Side-chain changes in a nanobody against a peptidase A2 domain-containing protein

The target is a peptidase A2 domain-containing protein from unclassified Elusimicrobiota.

Target sequence, possibly a single domain of the protein: MDPPVVRSARTMLMPYIPVAIINIVNGQRFDCYALIDSGASMSLFPAVVATAIGIGQVENDMGESFCGIASQQATGYPHAVRLEVGGNGFDTSIYFSQQVGEETLLLGMKGFFDLFTVKIDTKKERIELAVIGGK

Starting nanobody, numbered sequentially rather than by an antibody scheme: EVQLVESGGGLVQPGGSLRLSCAASGRIPNNLYMGWFRQAPGKGRELVASISAFGRKTYYPDSVEGRFTISRDNAKRMVYLQMNSLRAEDTAVYYCAAGMFMRSVDDVLYWGQGTQVTVSS

Structure prediction before any mutation:
């Protein structure tokens, strides 16, 4: 499945892909462009996205610290969601944080790269995803 | 397909007010900046207002600061531009725009068709 690469400026391509984040309990969805980021230890989204899909309590006892800009620590909380990519749905976990800006929508090592092998071809302006496990 | 459709343009006297509306249709991503650009005859498009996906950040150039206000209603998929204290130099075609960022025309993923605003003097 080959979601398109979204250009943010003429001098640099960024690997944004169109996805939907779906609350598996109520079916509410948040359609977005999210950044594929192998430098992020987890898939990380702003808490307002959790609110938008009806997750009423973002904080839980499974919070994990992560390091933000200027070495300030912040906390993200994992929630099970359905990730829709290329018309296909995948169960995964996304961390939500009240301490990141609304532009921070990252698909990281936990929650994305543990589901997909990712090929980025900047010359062809293409991103290819293959489900790990070959099924 | 994503479409942006502007409305609310028209003729107004100097010092008057107009409110522009932009309706988004199709499956537009929910995390886009929205903005308004304007284009006077013989000139390029210039950004006059932008608003982040959840409304927490806004930007206005000095030429309209304090007179124009951008807002959005995500539930209705609407973006608004309230224009007060209008001047002759505000005469232009106004375009609704959406993109991952909203700093210049190069950031825009989706454009509306435009609505004419004329301030008579």
């Amino acid at each position: 499945m080959d979601p398109p690469v979204v250009r943010s400026a003429r001098t640099m391509l960024m690997p944004y892909i169109p996805v939907a984040i779906i609350n598996i309990v109520n079916g509410q969805r948040f359609d977005c462009y999210a950044l594929i980021d192998s430098g992020a230890s987890m898939s990380l989204f702003p808490a307002v996205v959790a609110t938008a899909i009806g997750i009423g309590q973002v904080e839980n006892d499974m919070g994990e610290s992560f390091c933000g800009i200027a070495s300030q620590q912040a906390t993200g909380y994992p929630h099970a969601v359905r990730l829709e990519v290329g018309g296909n749905g995948f169960d995964t976990s996304i961390y939500f944080s009240q301490q990141v800006g609304e532009e921070t929508l990252l698909l990281g090592m936990k929650g994305f790269f543990d589901l997909f092998t990712v090929k980025i071809d900047t010359k062809k302006e293409r991103i290819e995803l293959a489900v790990i496990g070959g099924k | 397909e994503v479409q942006l459709v502007e409305s609310g343009g028209g003729l107004v006297q100097p010092g008057g007010s107009l409110r522009l509306s932009c309706a988004a249709s199709g499956r537009i991503p929910n995390n886009l900046y929205m903005g308004w650009f304007r284009q006077a005859p013989g000139k390029g498009r210039e950004l006059v207002a932008s608003i982040s996906a959840f409304g927490r950040k806004t930007y206005y150039p000095d030429s309209v600061e304090g007179r124009f206000t951008i807002s959005r209603d995500n539930a209705k998929r609407m973006v608004y531009l309230q224009m007060n204290s209008l001047r002759a130099e505000d005469t232009a075609v106004y375009y609704c725009a959406a993109g991952m960022f909203m700093r210049s025309v190069d950031d825009v993923l989706y454009w509306g068709q435009g609505t004419q605003v004329t301030v008579s003097s």

All structures and outcomes here come from computational predictions, not from measurements.

1. The starting nanobody is the first parent sequence, the best design so far against which a mutant is judged. Asn30Pro changes a binder CDR1 residue that rests against target Phe30 and Asp31 and hydrogen-bonds to the Asp31 backbone through both its main chain and its side chain. Computed binding goes down sharply, and the mutant cannot be placed reliably on the target. Proline lacks a backbone NH and restricts the shape of a loop, so it probably disrupts pairing with this target strand.

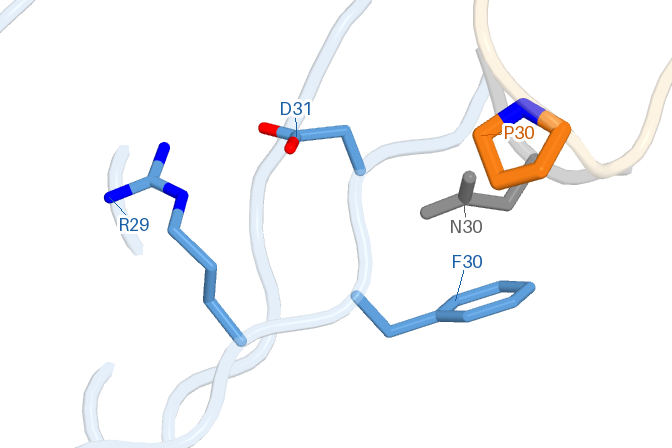
Asn30Pro beside target Arg29, Phe30 and Asp31, with the old side chain in gray, the new one in orange and target residues in blue. Only one of the repeated predictions is pictured each time, with dashes for its possible hydrogen bonds; the text follows the consensus of the predictions, so the two can differ.

2. Asp106Tyr replaces an acidic residue in the binder's CDR3 that lies against target Arg10. The mutant performs about as well as the parent sequence in silico and is not kept. Tyrosine also contacts target Arg10, and binder Tyr110 gains a hydrogen bond to target Tyr33. The negative charge at binder position 106 therefore seems dispensable.

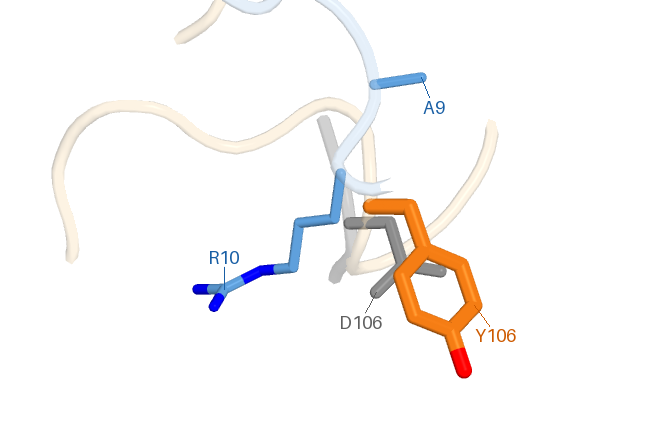
Asp106Tyr with target Ala9 and Arg10.

3. Binder Asn31 fits against target Phe30, Cys32 and Leu105 while hydrogen-bonding to the backbone of target Tyr33. The change Asn31Leu is predicted to destabilize the complex greatly, and no dependable binding arrangement emerges. Although the neighbors are hydrophobic, a leucine side chain cannot form a hydrogen bond, which may leave a target backbone group buried without a partner.

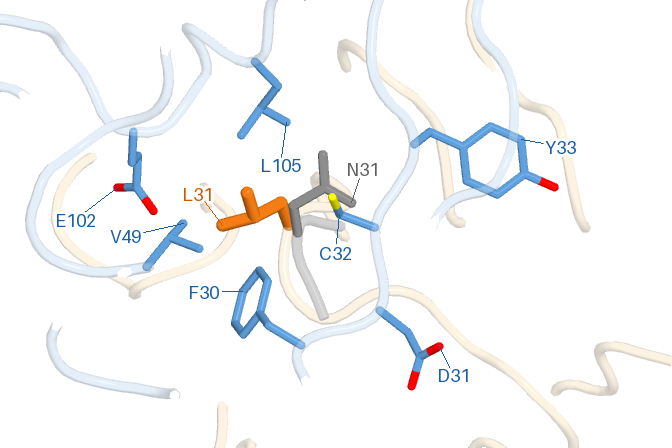
Asn31Leu among target residues including Phe30, Cys32, Tyr33 and Leu105.

4. Asn30Trp + Ala53Tyr puts aromatic side chains into two binder loops. Asn30 pairs with the target strand at Asp31, and the backbone of Ala53, in CDR2, hydrogen-bonds to target Glu102. The mutant underperforms in silico, and its position on the target is uncertain. Crowding by either ring is plausible, but the two effects cannot be separated.

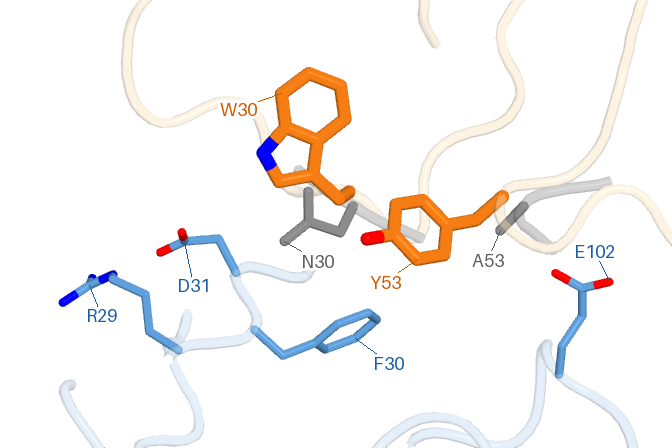
Asn30Trp + Ala53Tyr with target Arg29, Phe30, Asp31 and Glu102.

5. Tyr33Ile + Leu109Ile alters a binder CDR1 tyrosine that touches and hydrogen-bonds to target Glu103, and a CDR3 leucine that contacts target Val6. Computed binding is essentially unchanged, so the parent sequence stays. Binder Ile33 has no lasting contact, Ile109 lies against target Tyr33, and binder Ser52 and Ala53 lose hydrogen bonds to target Glu102. A new salt bridge from binder Arg27 to target Glu84 may help offset the losses.

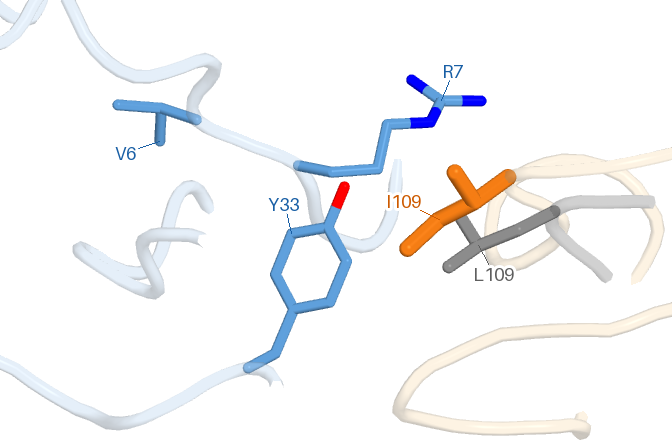
Leu109Ile with target Val6, Arg7 and Tyr33.

6. In Leu32Asp + Asp107Ser, the original binder residues only graze the target, Leu32 at target Tyr33 and Asp107 at target Ser8. This mutant is predicted to bind much more weakly and yields no trustworthy model of the complex. Such light contacts do not explain the loss. A charge at binder position 32 could disturb the fold of CDR1, although neither change is tested alone.

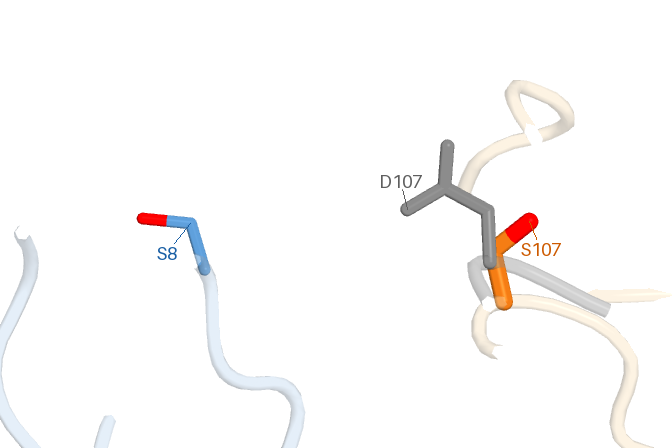
Asp107Ser near target Ser8.

7. Met100Ile changes a binder CDR3 residue that sits against the rings of target Tyr16 and Tyr33. The mutant outperforms in silico and becomes the parent sequence. Isoleucine touches the same tyrosines, so new partners do not account for the gain. Its branched, less flexible side chain may fit this aromatic surface while giving up less freedom of motion than methionine.

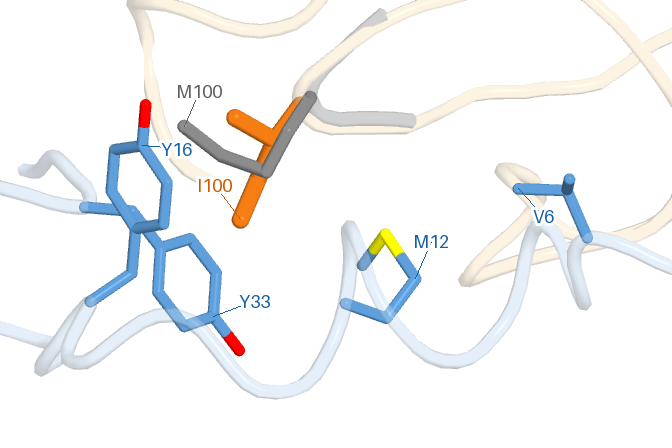
Met100Ile with target Val6, Met12, Tyr16 and Tyr33.

8. Asn30Glu introduces a charge where the binder's asparagine touches target Phe30 and hydrogen-bonds to the backbone of target Asp31. Computed binding goes up, and the change is carried forward. Glutamate preserves these interactions despite lying near the negative side chain of target Asp31, and binder Ser52 gains contact with target Glu102. The longer side chain may reach the target backbone with better geometry, though the contacts leave the reason open.

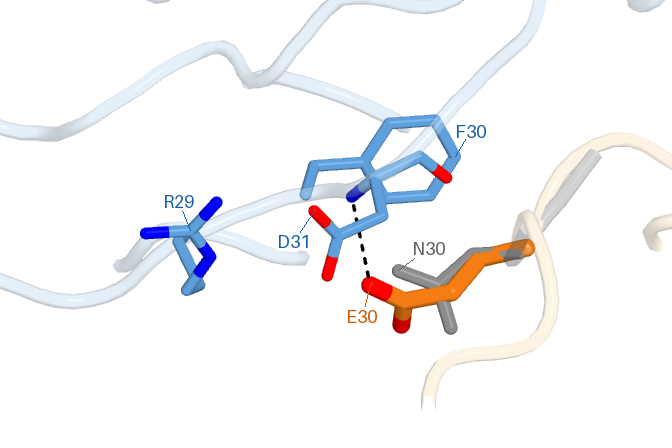
Asn30Glu alongside target Arg29, Phe30 and Asp31.

9. Asn31Asp exchanges an amide for a carboxylate at the binder position that meets target Phe30, Cys32, Leu105 and the Tyr33 backbone. The mutant underperforms by a wide margin in silico. Aspartate nevertheless keeps those contacts, including the hydrogen bond, and also presses against target Tyr33. Since its shape is nearly that of asparagine, the likely cost is stripping water from a charge in a largely nonpolar site.

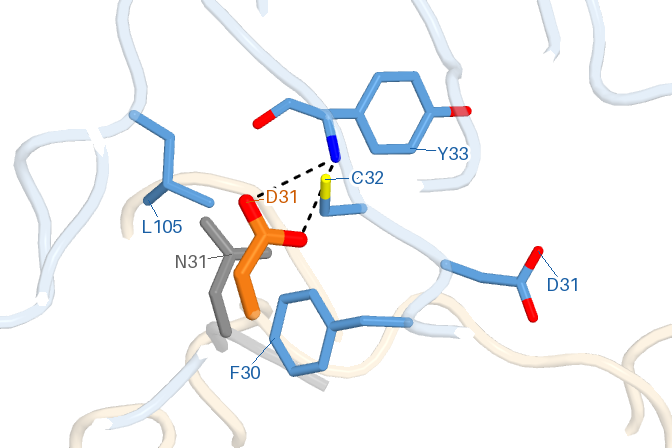
Asn31Asp with target Phe30, Asp31, Cys32, Tyr33 and Leu105.

10. Ile28Asn makes a hydrophobic binder CDR1 residue polar, at a position that only brushes target Asp31. The change is predicted to destabilize the complex severely, and the binding mode becomes uncertain. Direct contacts offer little explanation. The isoleucine may instead support CDR1 from within, holding its neighbors in position against the target strand.

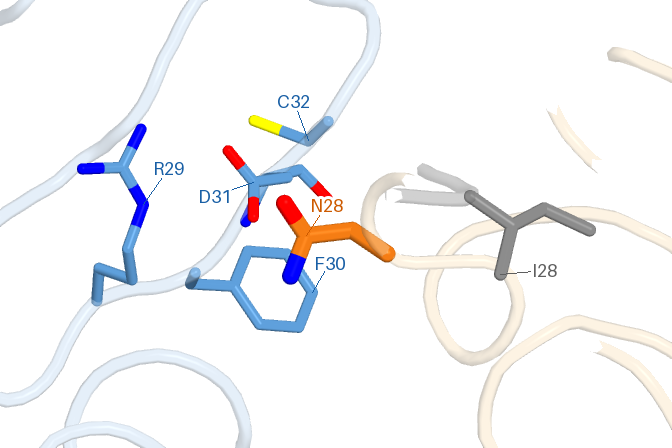
Ile28Asn overlaid on the parent's pose, with target Arg29, Phe30, Asp31 and Cys32.

11. Asn31Ser shortens the binder side chain that contacts target Phe30, Cys32 and Leu105 and bonds to the target Tyr33 backbone. Computed binding holds about level, and asparagine is retained. Serine keeps the hydrogen bond but no longer reaches target Leu105, while binder Phe54 adds contact with target Val49. Taken with the leucine and aspartate mutants, this suggests that the site suits a compact, uncharged hydrogen-bonding group.

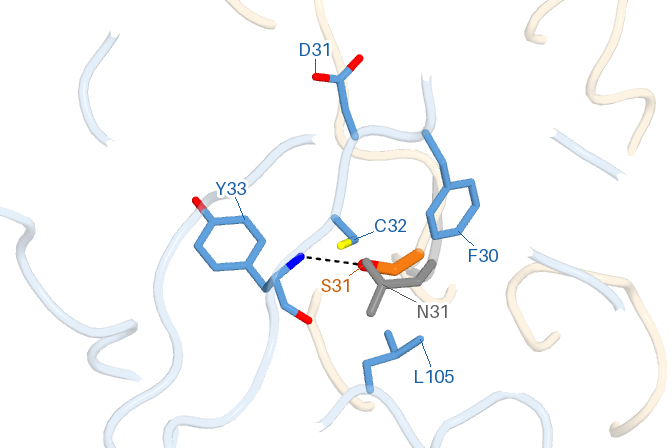
Asn31Ser with target Phe30, Asp31, Cys32, Tyr33 and Leu105.

12. Glu30Ser removes the binder glutamate that lies against target Phe30 and hydrogen-bonds to the backbone of target Asp31. The mutant is predicted to bind more weakly. Main-chain pairing survives, but the side-chain hydrogen bond disappears, and binder Ser52 and Arg56 lose interactions with target Glu102. Serine is probably too short to make the bond available to asparagine and glutamate, and relief of charge repulsion does not appear to compensate.

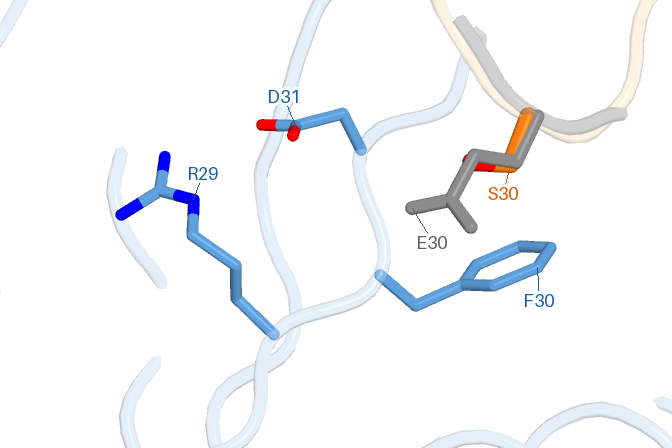
Glu30Ser beside target Arg29, Phe30 and Asp31.

13. Arg27Ser + Tyr33Glu changes both ends of CDR1. Binder Arg27 touches target Asp31 near the like-charged target Arg29, and binder Tyr33 contacts and hydrogen-bonds to target Glu103. Computed binding goes down. Neither new residue holds a steady contact, binder Lys57 loses its salt bridge to target Glu103, and some CDR2 interactions with target Glu102 vanish. Repulsion between binder Glu33 and this acidic loop could explain why the earlier mutant with neutral Ile33 is tolerated, but Arg27Ser may also contribute.

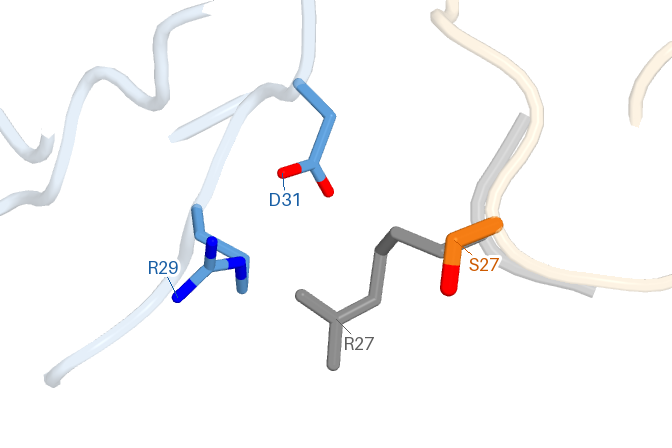
Arg27Ser with target Arg29 and Asp31.

14. Phe54Tyr adds a hydroxyl to a binder CDR2 residue whose ring lies against target Phe30, Val48 and Glu102, and whose backbone hydrogen-bonds to that glutamate. The mutant underperforms in silico. Tyrosine retains only the packing against target Glu102. In the binder's CDR1, Glu30 loses its side-chain hydrogen bond and Asn31 separates from target Phe30 and Leu105. The hydroxyl probably fits poorly in this hydrophobic patch, displacing the ring and unsettling the adjacent loop.

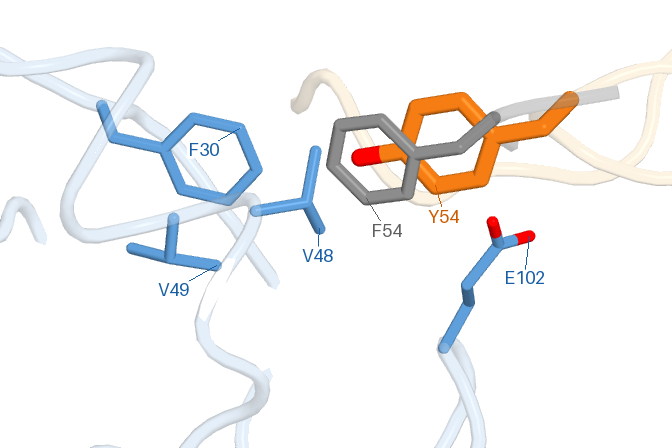
Phe54Tyr with target Phe30, Val48, Val49 and Glu102.

15. Gly55Tyr places a large side chain where the binder's CDR2 makes only slight contact with target Glu102. The change is predicted to stabilize the complex and enters the parent sequence. Tyrosine lies against target Val48 and Glu102, and its backbone hydrogen-bonds to the latter, while binder Ser52 and Arg56 give up interactions with that glutamate. Binder Phe101 and Leu109 gain contacts with target Glu103 and Ala9, respectively. The benefit plausibly comes from covering surface that glycine leaves open.

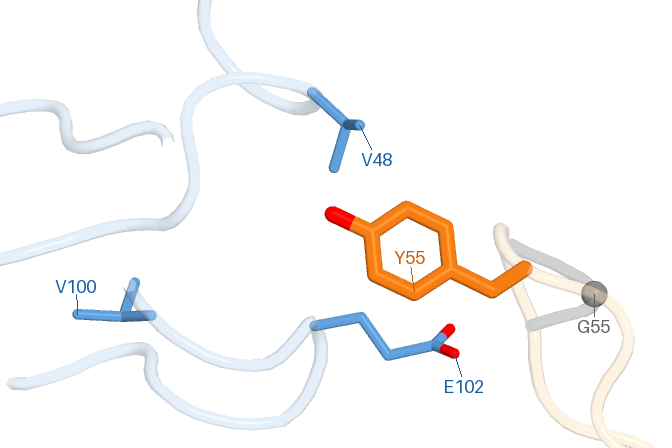
Gly55Tyr near target Val48, Val100 and Glu102.

16. Phe54Leu + Asp107Tyr alters the binder ring that meets target Phe30, Val48 and Glu102, together with a CDR3 aspartate that skims target Thr11 and Met12. The mutant is predicted to bind more tightly, and both changes are kept. Leucine maintains the phenylalanine's contacts, while tyrosine settles against target Leu13 and Tyr16 and hydrogen-bonds to the target Met14 backbone. Binder Tyr55 now touches target Gly101 and bonds to the target Val100 backbone. Binder Arg103 replaces Lys57 as the salt-bridge partner of target Glu103, and binder Ala53 loses its bond to target Glu102. The added CDR3 contacts are a reasonable explanation, but neither change can be credited alone.

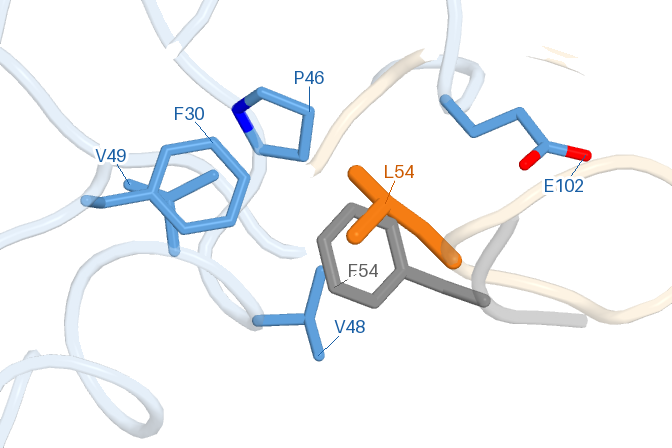
Phe54Leu with target Phe30, Pro46, Val48, Val49 and Glu102.

17. Phe101Thr removes a binder CDR3 ring that rests on target Tyr16 and Glu103. Computed binding scarcely moves, and phenylalanine stays. Threonine makes no persistent contact and binder Tyr55 loses its bond to target Val100, while binder Tyr107 picks up target Met12. Either the ring contributes little or the adjustment nearby makes up for it.

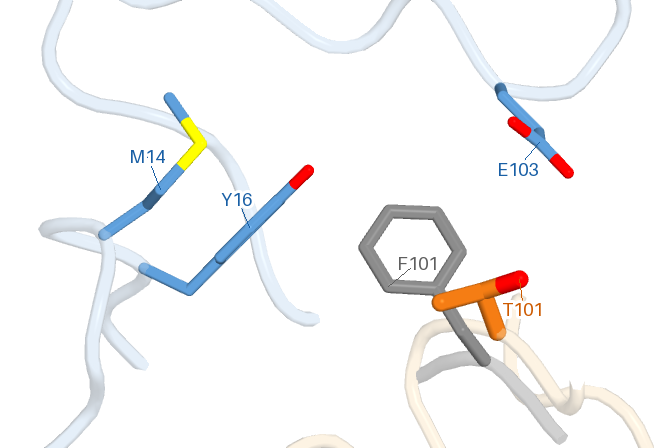
Phe101Thr with target Met14, Tyr16 and Glu103.

18. Arg56Leu replaces a binder CDR2 residue that has no stable target contact in the current parent sequence. The mutant roughly matches its parent in silico and is not adopted. Leucine likewise finds no partner, which probably explains the tolerance. The bond from binder Tyr55 to target Val100 and the salt bridge from binder Arg103 to target Glu103 both disappear, suggesting that neither is essential.

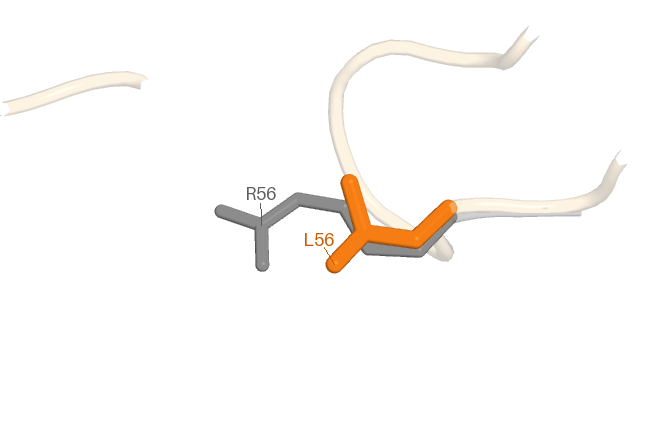
Arg56Leu, with no target residue close enough to be drawn.

The best design overall carries Asn30Glu + Phe54Leu + Gly55Tyr + Met100Ile + Asp107Tyr. It far outperforms the starting nanobody in silico, and its interface is predicted with confidence.

Final sequence: EVQLVESGGGLVQPGGSLRLSCAASGRIPENLYMGWFRQAPGKGRELVASISALYRKTYYPDSVEGRFTISRDNAKRMVYLQMNSLRAEDTAVYYCAAGIFMRSVDYVLYWGQGTQVTVSS

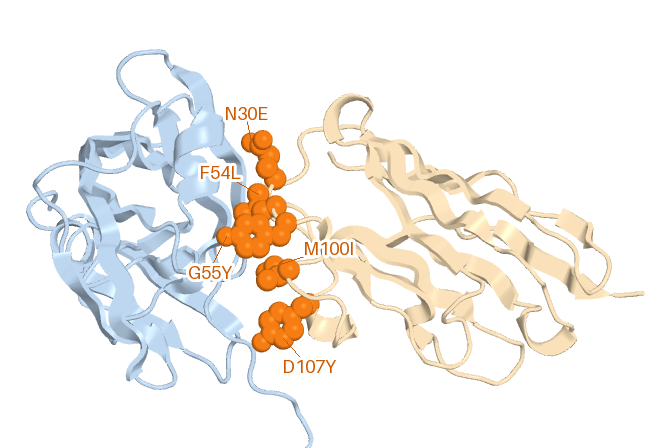
The whole final complex, with the target in pale blue, the binder in pale orange and side chains that differ from the start as orange spheres.

The predictions favor a binder whose CDR1 pairs with the target strand from Phe30 to Tyr33. Binder position 30 does best with a backbone free to pair and a polar side chain long enough to reach the target backbone, glutamate being the best tried. Position 31 calls for a small, neutral, polar residue such as asparagine or serine. Hydrophobic residues at binder position 28, and less certainly 32, seem worth preserving despite their slight contact.

In the binder's CDR2, the predictions favor phenylalanine or leucine at position 54, against target Phe30 and Val48, and tyrosine at 55, along the target loop containing Glu102. In CDR3, they favor isoleucine at 100, against target Tyr16 and Tyr33, and tyrosine at 107, against target Leu13 and Tyr16, though the latter is tested only alongside binder Leu54. Binder positions 56, 101 and 106 appear more permissive.

The binder changes to avoid, on this computed evidence, are proline or serine at 30, leucine or aspartate at 31, asparagine at 28 and tyrosine at 54. Large aromatics at 30 and 53 and acidic residues at 32 or 33 also warrant caution, although each appears only in a double mutant.